User: The target is a bacterial DUF2622 domain-containing protein: MTNFVTRVELHSATSDDYEALHTHMAAKGFKRTIVGGDGVTYNLPSATYSYVGNATTETVRDAARAAANSTGKSSWIVSTEGLSSWYLPNA
The starting antibody Fv, numbered sequentially along each chain, is: VH: DVQLQESGPGLVKPSQSLSLTCTVTGYSITSGHSWNWIRQFPGNELEWMGYINYDGDTYYNPSLKSRISITRDTSKNQFFLQLNPVTTEDTATYYCARMNELLDELDYWGQGTLVTVSA VL: DIKMTQSPSLMSASPGEKVTMTCSASSSIGTVYWYQQKPRSSPKPWIYLDDTLASGVPARFSGSGSGTSYSLTISSMEAEDAATYYCQQYKDNIFTFGAGTKLEIK

Predicted starting complex, target first:
Amino acid sequence: MTNFVTRVELHSATSDDYEALHTHMAAKGFKRTIVGGDGVTYNLPSATYSYVGNATTETVRDAARAAANSTGKSSWIVSTEGLSSWYLPNA
Amino acid sequence: DVQLQESGPGLVKPSQSLSLTCTVTGYSITSGHSWNWIRQFPGNELEWMGYINYDGDTYYNPSLKSRISITRDTSKNQFFLQLNPVTTEDTATYYCARMNELLDELDYWGQGTLVTVSA
Amino acid sequence: DIKMTQSPSLMSASPGEKVTMTCSASSSIGTVYWYQQKPRSSPKPWIYLDDTLASGVPARFSGSGSGTSYSLTISSMEAEDAATYYCQQYKDNIFTFGAGTKLEIK
């Protein structure tokens, strides 16, 4: 099980498009929150998602791209595998 | 290696039921993904028929909704197609296939089995 | 229901020629998938998410497109590329395939 953080930027998109994105991302197991080592859940910034699973970084990136494509909007996506440090509010 | 294999009768009479089995090895059908039936008509046209998801939920092509049922036996790692009633227009090669749940790609296909519907 | 239209239905190319085939959707679809099928074989994944090659697919293949118009391109035709290519979309839990483009070697 490996940790990933993914940021998705939709182009020419409305807030409704981002709500659709969140739904499609959730369907693939992405969360809009991140869980710390203390077990506390924090809210990630806009269009930023956590994923925990057995996958390559390329597969996680492409899963996010599939979700973004379902909105009908073009996107830019970055996925990073590894440890994160953050300054975020409790969920 | 993930493998899928179709089995069932090759000849079915009109107005009767078509029943096929897909046997899956190398991956548990309850561990992920969706498990699909696709057919190819004599003119090579492909038609997606439906799938059963890893959690047991089913989704069907609306054109077949009144005639199709997809079920599974998780202890045998198999899933099944039932199409009832059939006509000669249901003559086709039937494939089972896995859709990758992350990528939405049909990544593994069986070899196909020809089913002829004839009096 | 989204209709997928592939063009041309049949084409030929000599070794070394650039080949382009198209796939059009009746309404905007987010993404397209391509499959290669040879006689007496099941379809094989070829290109997913419009432009990403499946494992083992030669680099001479590429995909492009968006919205309602997508294409598959072979930069330099080889004899082993002779096959039928199907496009497919997946939206709202529904799969739809194009009728295929049969590509022959001259």
């Amino acid at each position: 099980m490996t940790n990933f953080v993914t940021r998705v930027e939709l182009h020419s998109a409305t807030s409704d498009d981002y709500e659709a994105l969140h739904t499609h991302m959730a369907a693939k197991g992405f969360k809009r929150t991140i869980v710390g080592g203390d077990g506390v859940t924090y809210n990630l910034p806009s269009a930023t998602y956590s994923y925990v699973g057995n996958a390559t970084t390329e597969t996680v990136r492409d899963a996010a791209r599939a979700a973004a494509n379902s909105t009908g909007k073009s996107s830019w996506i970055v996925s990073t595998e590894g440890l994160s440090s953050w300054y975020l509010p409790n969920a | 290696d993930v493998q899928l294999q179709e089995s069932g009768p090759g000849l079915v009479k009109p107005s009767q039921s078509l029943s096929l089995t897909c046997t899956v090895t190398g991956y548990s059908i309850t561990s992920g993904h969706s498990w699909n039936w696709i057919r190819q008509f004599p003119g090579n046209e492909l038609e997606w028929m439906g799938y059963i998801n890893y959690d047991g939920d089913t989704y069907y092509n609306p054109s077949l909704k009144s005639r199709i049922s997809i079920t599974r036996d998780t202890s045998k790692n198999q899933f099944f197609l039932q199409l009832n009633p059939v006509t000669t227009e249901d003559t086709a090669t039937y494939y089972c296939a896995r859709m990758n749940e992350l990528l939405d790609e049909l990544d593994y296909w069986g070899q196909g089995t020809l089913v002829t519907v004839s009096a | 229901d989204i209709k997928m239209t592939q063009s041309p239905s049949l084409m030929s190319a000599s070794p070394g020629e650039k080949v382009t085939m198209t796939c059009s959707a009746s309404s905007s679809i987010g993404t397209v998938y391509w499959y290669q099928q040879k006689p007496r074989s099941s379809p094989k994944p070829w290109i997913y998410l419009d432009d990403t090659l499946a494992s083992g697919v030669p680099a001479r293949f590429s995909g492009s497109g968006s919205g309602t118009s997508y294409s598959l391109t072979i930069s330099s035709m080889e004899a082993e590329d002779a096959a039928t290519y199907y496009c497919q979309q997946y939206k709202d839990n529904i799969f739809t395939f194009g009728a295929g483009t049969k590509l022959e070697i001259k």

Model: All structures and binding effects here come from computational prediction, not measurement.

User: What do light-chain I29L, G30N and L49S do together?

Model: This variant is predicted to bind far more weakly, and it has no reliable pose. In the parent sequence, CDR-L2 Leu49 rests on the target's helical Asp62, Arg65 and Ala66. In CDR-L1, Gly30 grazes target Asn69 and Ile29 makes no steady contact. A small, polar serine plausibly gives up Leu49's packing, though the edits cannot be separated.

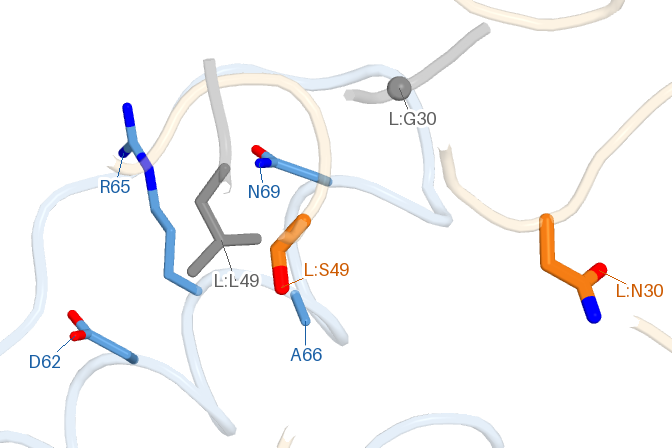
Light-chain L49S and G30N near target Asp62, Arg65, Ala66 and Asn69, with old side chains gray, new ones orange and target residues blue. These views use one predicted model apiece and draw its polar contacts as dashes; only those that persist from model to model count as bonds in the text.

User: What about heavy-chain E101S and D104Y with light-chain I29L?

Model: The combination scores far below the parent sequence, with no dependable pose. Both CDR-H3 residues originally hold target Lys28, Glu101 by a backbone hydrogen bond and Asp104 by a salt bridge. Tyrosine cannot supply that negative charge, making D104Y a likely contributor.

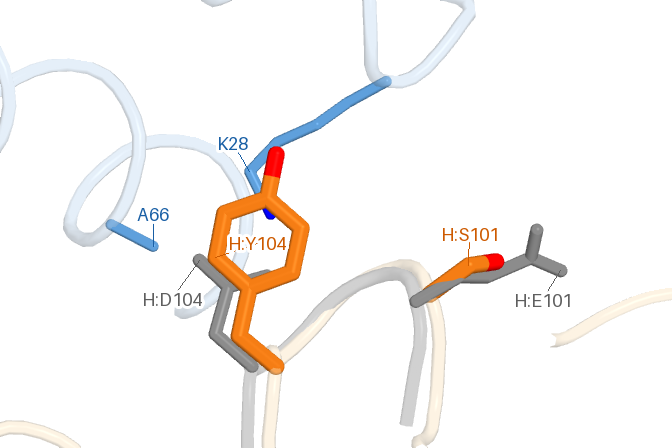
Heavy-chain D104Y and E101S, shown with target Lys28 and Ala66.

User: And light-chain G30V, Y48E and T52S?

Model: They are predicted to diminish binding sharply, leaving the pose uncertain. Framework Tyr48 normally hydrogen-bonds to target Asp62 and packs against it, while Gly30 and Thr52 only brush the target. Glutamate may repel Asp62, and valine may crowd the space near Asn69.

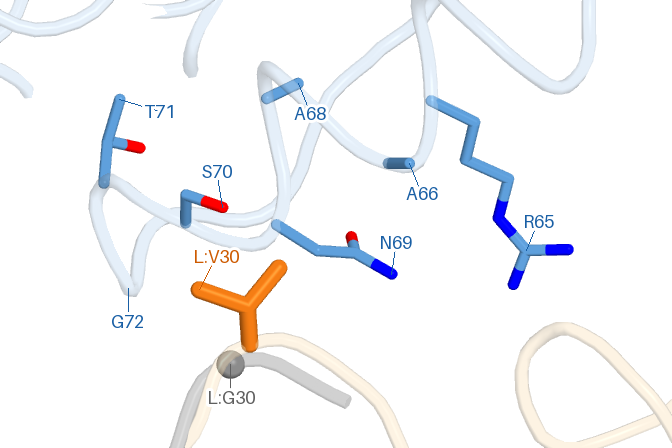
Light-chain G30V overlaid on the parent pose, beside target Arg65, Ala66 and Ala68 through Gly72.

User: How does heavy-chain E101T fare with light-chain T52S and F95I?

Model: The set is predicted to be tolerated, with no gain, so the parent sequence stays. Thr101 keeps the bond to target Lys28, which needs only its backbone. Ser52 still skims target Arg65, and CDR-L3 position 95 has no steady contact before or after.

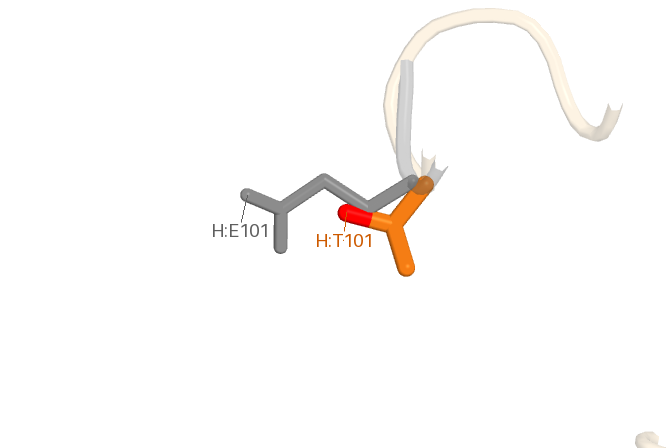
Heavy-chain E101T, with no target residue near enough to draw.

User: What does light-chain D51P do?

Model: It is predicted to bind more weakly. CDR-L2 Asp51 forms a salt bridge with target Arg65, which proline hardly reaches. Light-chain Asp50 gains a backbone hydrogen bond to Arg65, but Tyr48 stops packing on target Asp62. The new bond apparently cannot replace the charge pair, and proline may also strain the loop.

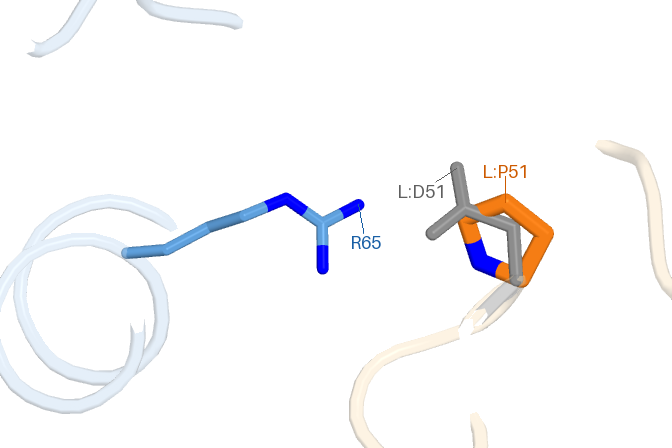
Light-chain D51P beside target Arg65.

User: What happens with heavy-chain D104G plus light-chain I29F and L49A?

Model: These are predicted to be very damaging, and no convincing pose emerges. Glycine removes the carboxylate that pairs with target Lys28, and alanine shortens the side chain covering target Asp62, Arg65 and Ala66. Either could explain the drop, as could added bulk at position 29.

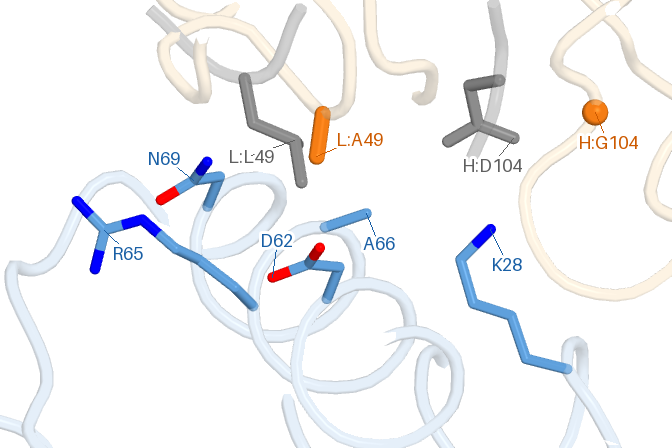
Light-chain L49A and heavy-chain D104G, with target Lys28, Asp62, Arg65, Ala66 and Asn69.

User: And heavy-chain E101S alone?

Model: It scores level with the parent sequence and is not kept. Serine preserves the backbone bond to target Lys28. This suggests that the earlier variant containing E101S suffered from D104Y, light-chain I29L or the combination.

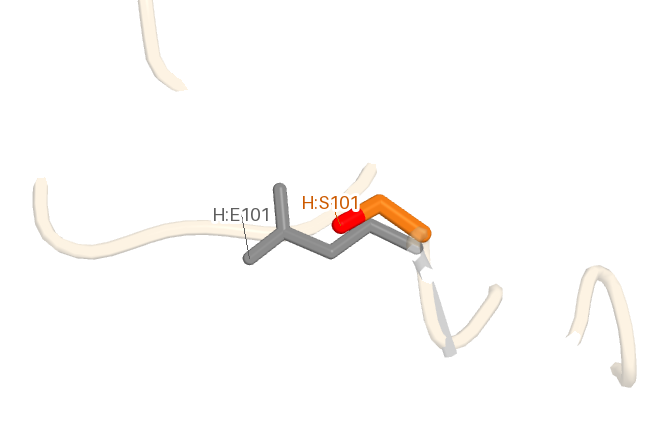
Heavy-chain E101S, with no target residue within drawing range.

User: What about heavy-chain L102Q?

Model: This edit is predicted to diminish binding greatly. Like Leu102, glutamine bonds through its backbone to target Lys28 and packs on Ala63, and it even adds a hydrogen bond to the Lys28 backbone. The contacts alone don't explain the loss. Possibly this spot favors a nonpolar side chain, and stripping water from an amide costs more than the bond repays.

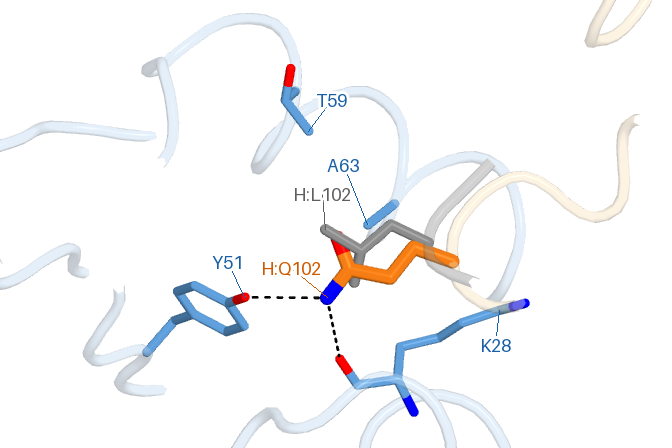
Heavy-chain L102Q among target Lys28, Tyr51, Thr59 and Ala63.

User: How do heavy-chain L102Y and D104Q do with light-chain T31N?

Model: The variant scores far below the parent sequence and lacks a trustworthy pose. Tyrosine may be too large for Leu102's place against target Ala63, and Gln104 cannot form the salt bridge to Lys28. CDR-L1 Thr31 had packed against and hydrogen-bonded to target Asn69, but its replacement cannot be judged here.

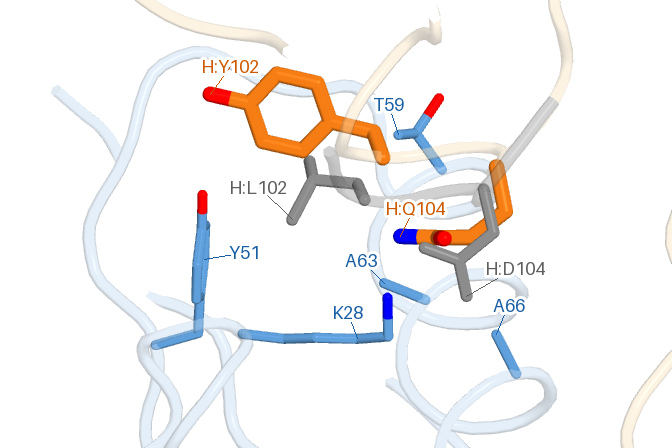
Heavy-chain L102Y and D104Q overlaid on the parent pose, with target Lys28, Tyr51, Thr59, Ala63 and Ala66.

User: What about heavy-chain E101S with light-chain T31N and T52K?

Model: This variant is predicted to bind more tightly and becomes the parent sequence. Asn31 keeps the hydrogen bond to target Asn69 and now also packs on Ala66 and bonds to its backbone, probably thanks to the longer amide. Lys52 packs on target Asp62, where threonine barely reached, though it approaches the like-charged Arg61.

Heavy-chain Ser101 retains its backbone bond, Leu102 gains packing on Tyr51 in a target strand, and light-chain Tyr48 loses its packing on Asp62. Since E101S alone was neutral, the light-chain edits probably drive the gain, in unknown shares.

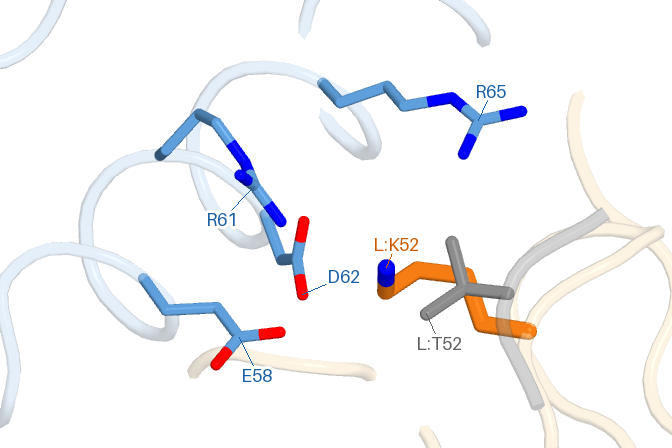
Light-chain T52K near target Glu58, Arg61, Asp62 and Arg65.

User: And heavy-chain L102H with light-chain G30A and N31V?

Model: Together they are predicted to be severely damaging, with the pose left unresolved. Histidine puts a polar ring where Leu102 meets target Tyr51 and Ala63. Valine cannot make Asn31's side-chain hydrogen bonds, and Ala30 adds a methyl near target Asn69 and Ser70. Any of these could contribute.

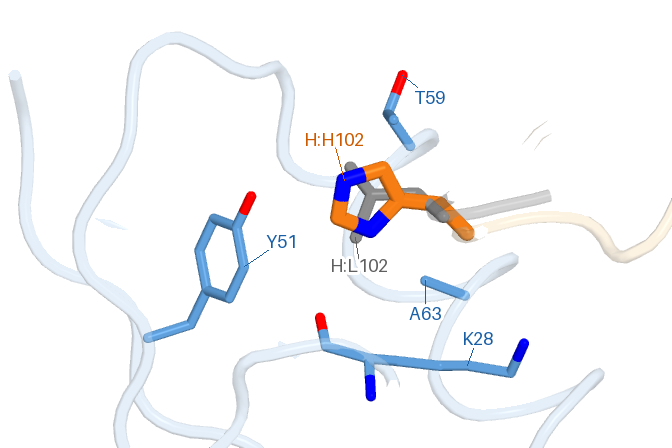
Heavy-chain L102H with target Lys28, Tyr51, Thr59 and Ala63.

User: What does light-chain D50N do?

Model: It is predicted to boost binding and joins the parent sequence. This CDR-L2 position only grazes target Asn69 with either residue, so its own contacts don't explain the gain. Heavy-chain Leu103 picks up packing on target Thr59, while Ser101 loses its bond to Lys28. Removing the charge may let the antibody settle slightly differently.

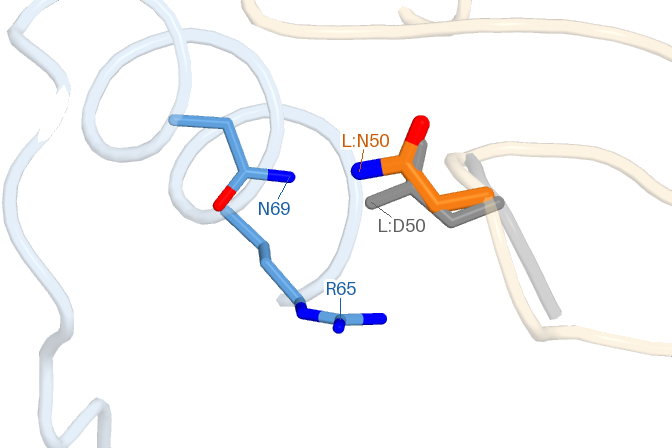
Light-chain D50N near target Arg65 and Asn69.

User: What about heavy-chain D55K with light-chain V32L and L49I?

Model: The trio is predicted to be advantageous, and all three enter the parent sequence. Ile49 packs on target Asp62 and Ala66 as leucine did, keeping that spot hydrophobic. Position 55 in CDR-H2 and position 32 in CDR-L1 make no steady target contact in either form. The contacts reveal no cause, and no single edit can take the credit.

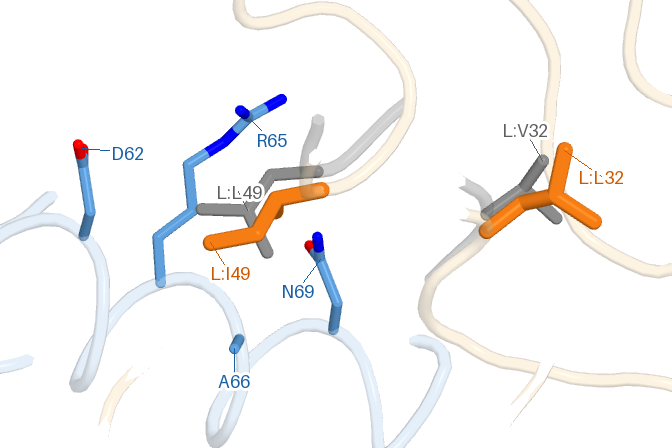
Light-chain L49I and V32L, with target Asp62, Arg65, Ala66 and Asn69.

User: And the reversion, heavy-chain S101E?

Model: Predicted binding is essentially unchanged, so serine stays. Both residues only brush target Lys28, and restoring the charge creates no salt bridge.

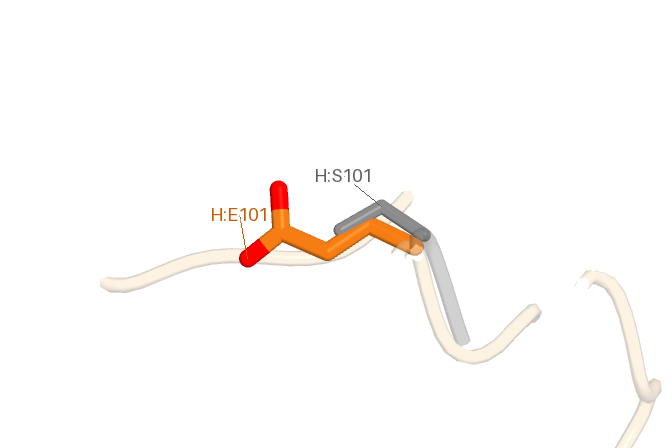
Heavy-chain S101E, with no target residue close enough to show.

User: How do heavy-chain S101G and L103S fare with light-chain I49S?

Model: The variant is predicted to bind much more weakly. Heavy-chain Ser103 loses leucine's packing on target Thr59 and Asp62 and merely skims Lys28, as position 101 continues to do. Light-chain Ser49 leaves Asp62 and scarcely reaches Ala66, and Tyr48 loses its hydrogen bond to Asp62. The serines seem too small to cover the helix, although their effects are not isolated.

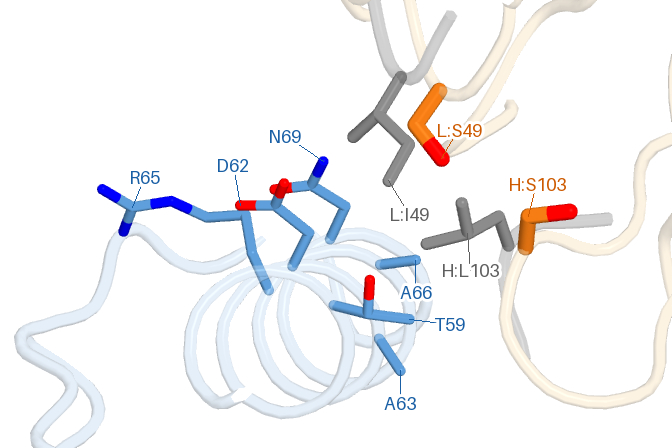
Light-chain I49S and heavy-chain L103S, with target Thr59, Asp62, Ala63, Arg65, Ala66 and Asn69.

User: Which design is best overall?

Model: It is the one carrying heavy-chain D55K and E101S with light-chain T31N, V32L, L49I, D50N and T52K. It scores far above the start and has a confidently predicted interface.

Its sequence is: VH: DVQLQESGPGLVKPSQSLSLTCTVTGYSITSGHSWNWIRQFPGNELEWMGYINYKGDTYYNPSLKSRISITRDTSKNQFFLQLNPVTTEDTATYYCARMNSLLDELDYWGQGTLVTVSA VL: DIKMTQSPSLMSASPGEKVTMTCSASSSIGNLYWYQQKPRSSPKPWIYINDKLASGVPARFSGSGSGTSYSLTISSMEAEDAATYYCQQYKDNIFTFGAGTKLEIK

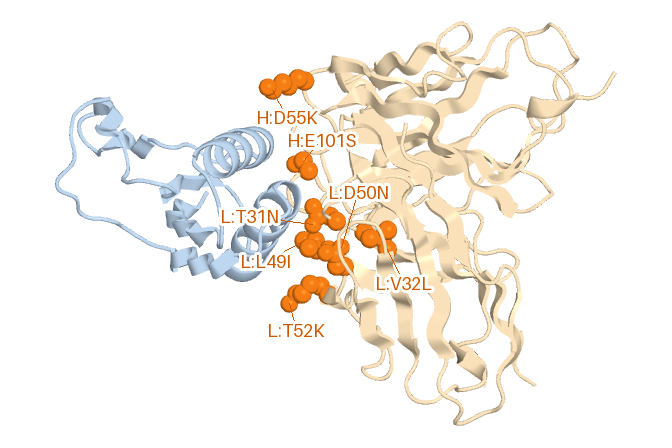
The final complex, with the target pale blue, the binder pale orange and side chains that differ from the start as orange spheres.

User: What does this target want from a binder?

Model: The predictions favor aliphatic packing on the helical face from Thr59 to Ser70, supported by polar partners. Heavy-chain Leu102 covers target Tyr51, Thr59 and Ala63 while its backbone bonds to Lys28. Heavy-chain Leu103 covers Thr59 and Asp62, and a light-chain isoleucine or leucine at 49 covers Asp62 and Ala66.

Acidic side chains at heavy-chain 104 and light-chain 51 pair with target Lys28 and Arg65. Light-chain Tyr48 donates a hydrogen bond to Asp62, and Asn31 bonds to Asn69, Ser70 and the Ala66 backbone. Light-chain 50 does better with asparagine than aspartate, while heavy-chain 101 accepts glutamate, serine or threonine.

The predictions argue against glutamine at heavy-chain 102 and proline at light-chain 51. With less certainty, because those edits came in groups, they also disfavor rings at heavy-chain 102, removing the charge at heavy-chain 104, an acid at light-chain 48, enlarging light-chain Gly30, and shrinking the side chains at heavy-chain 103 or light-chain 49.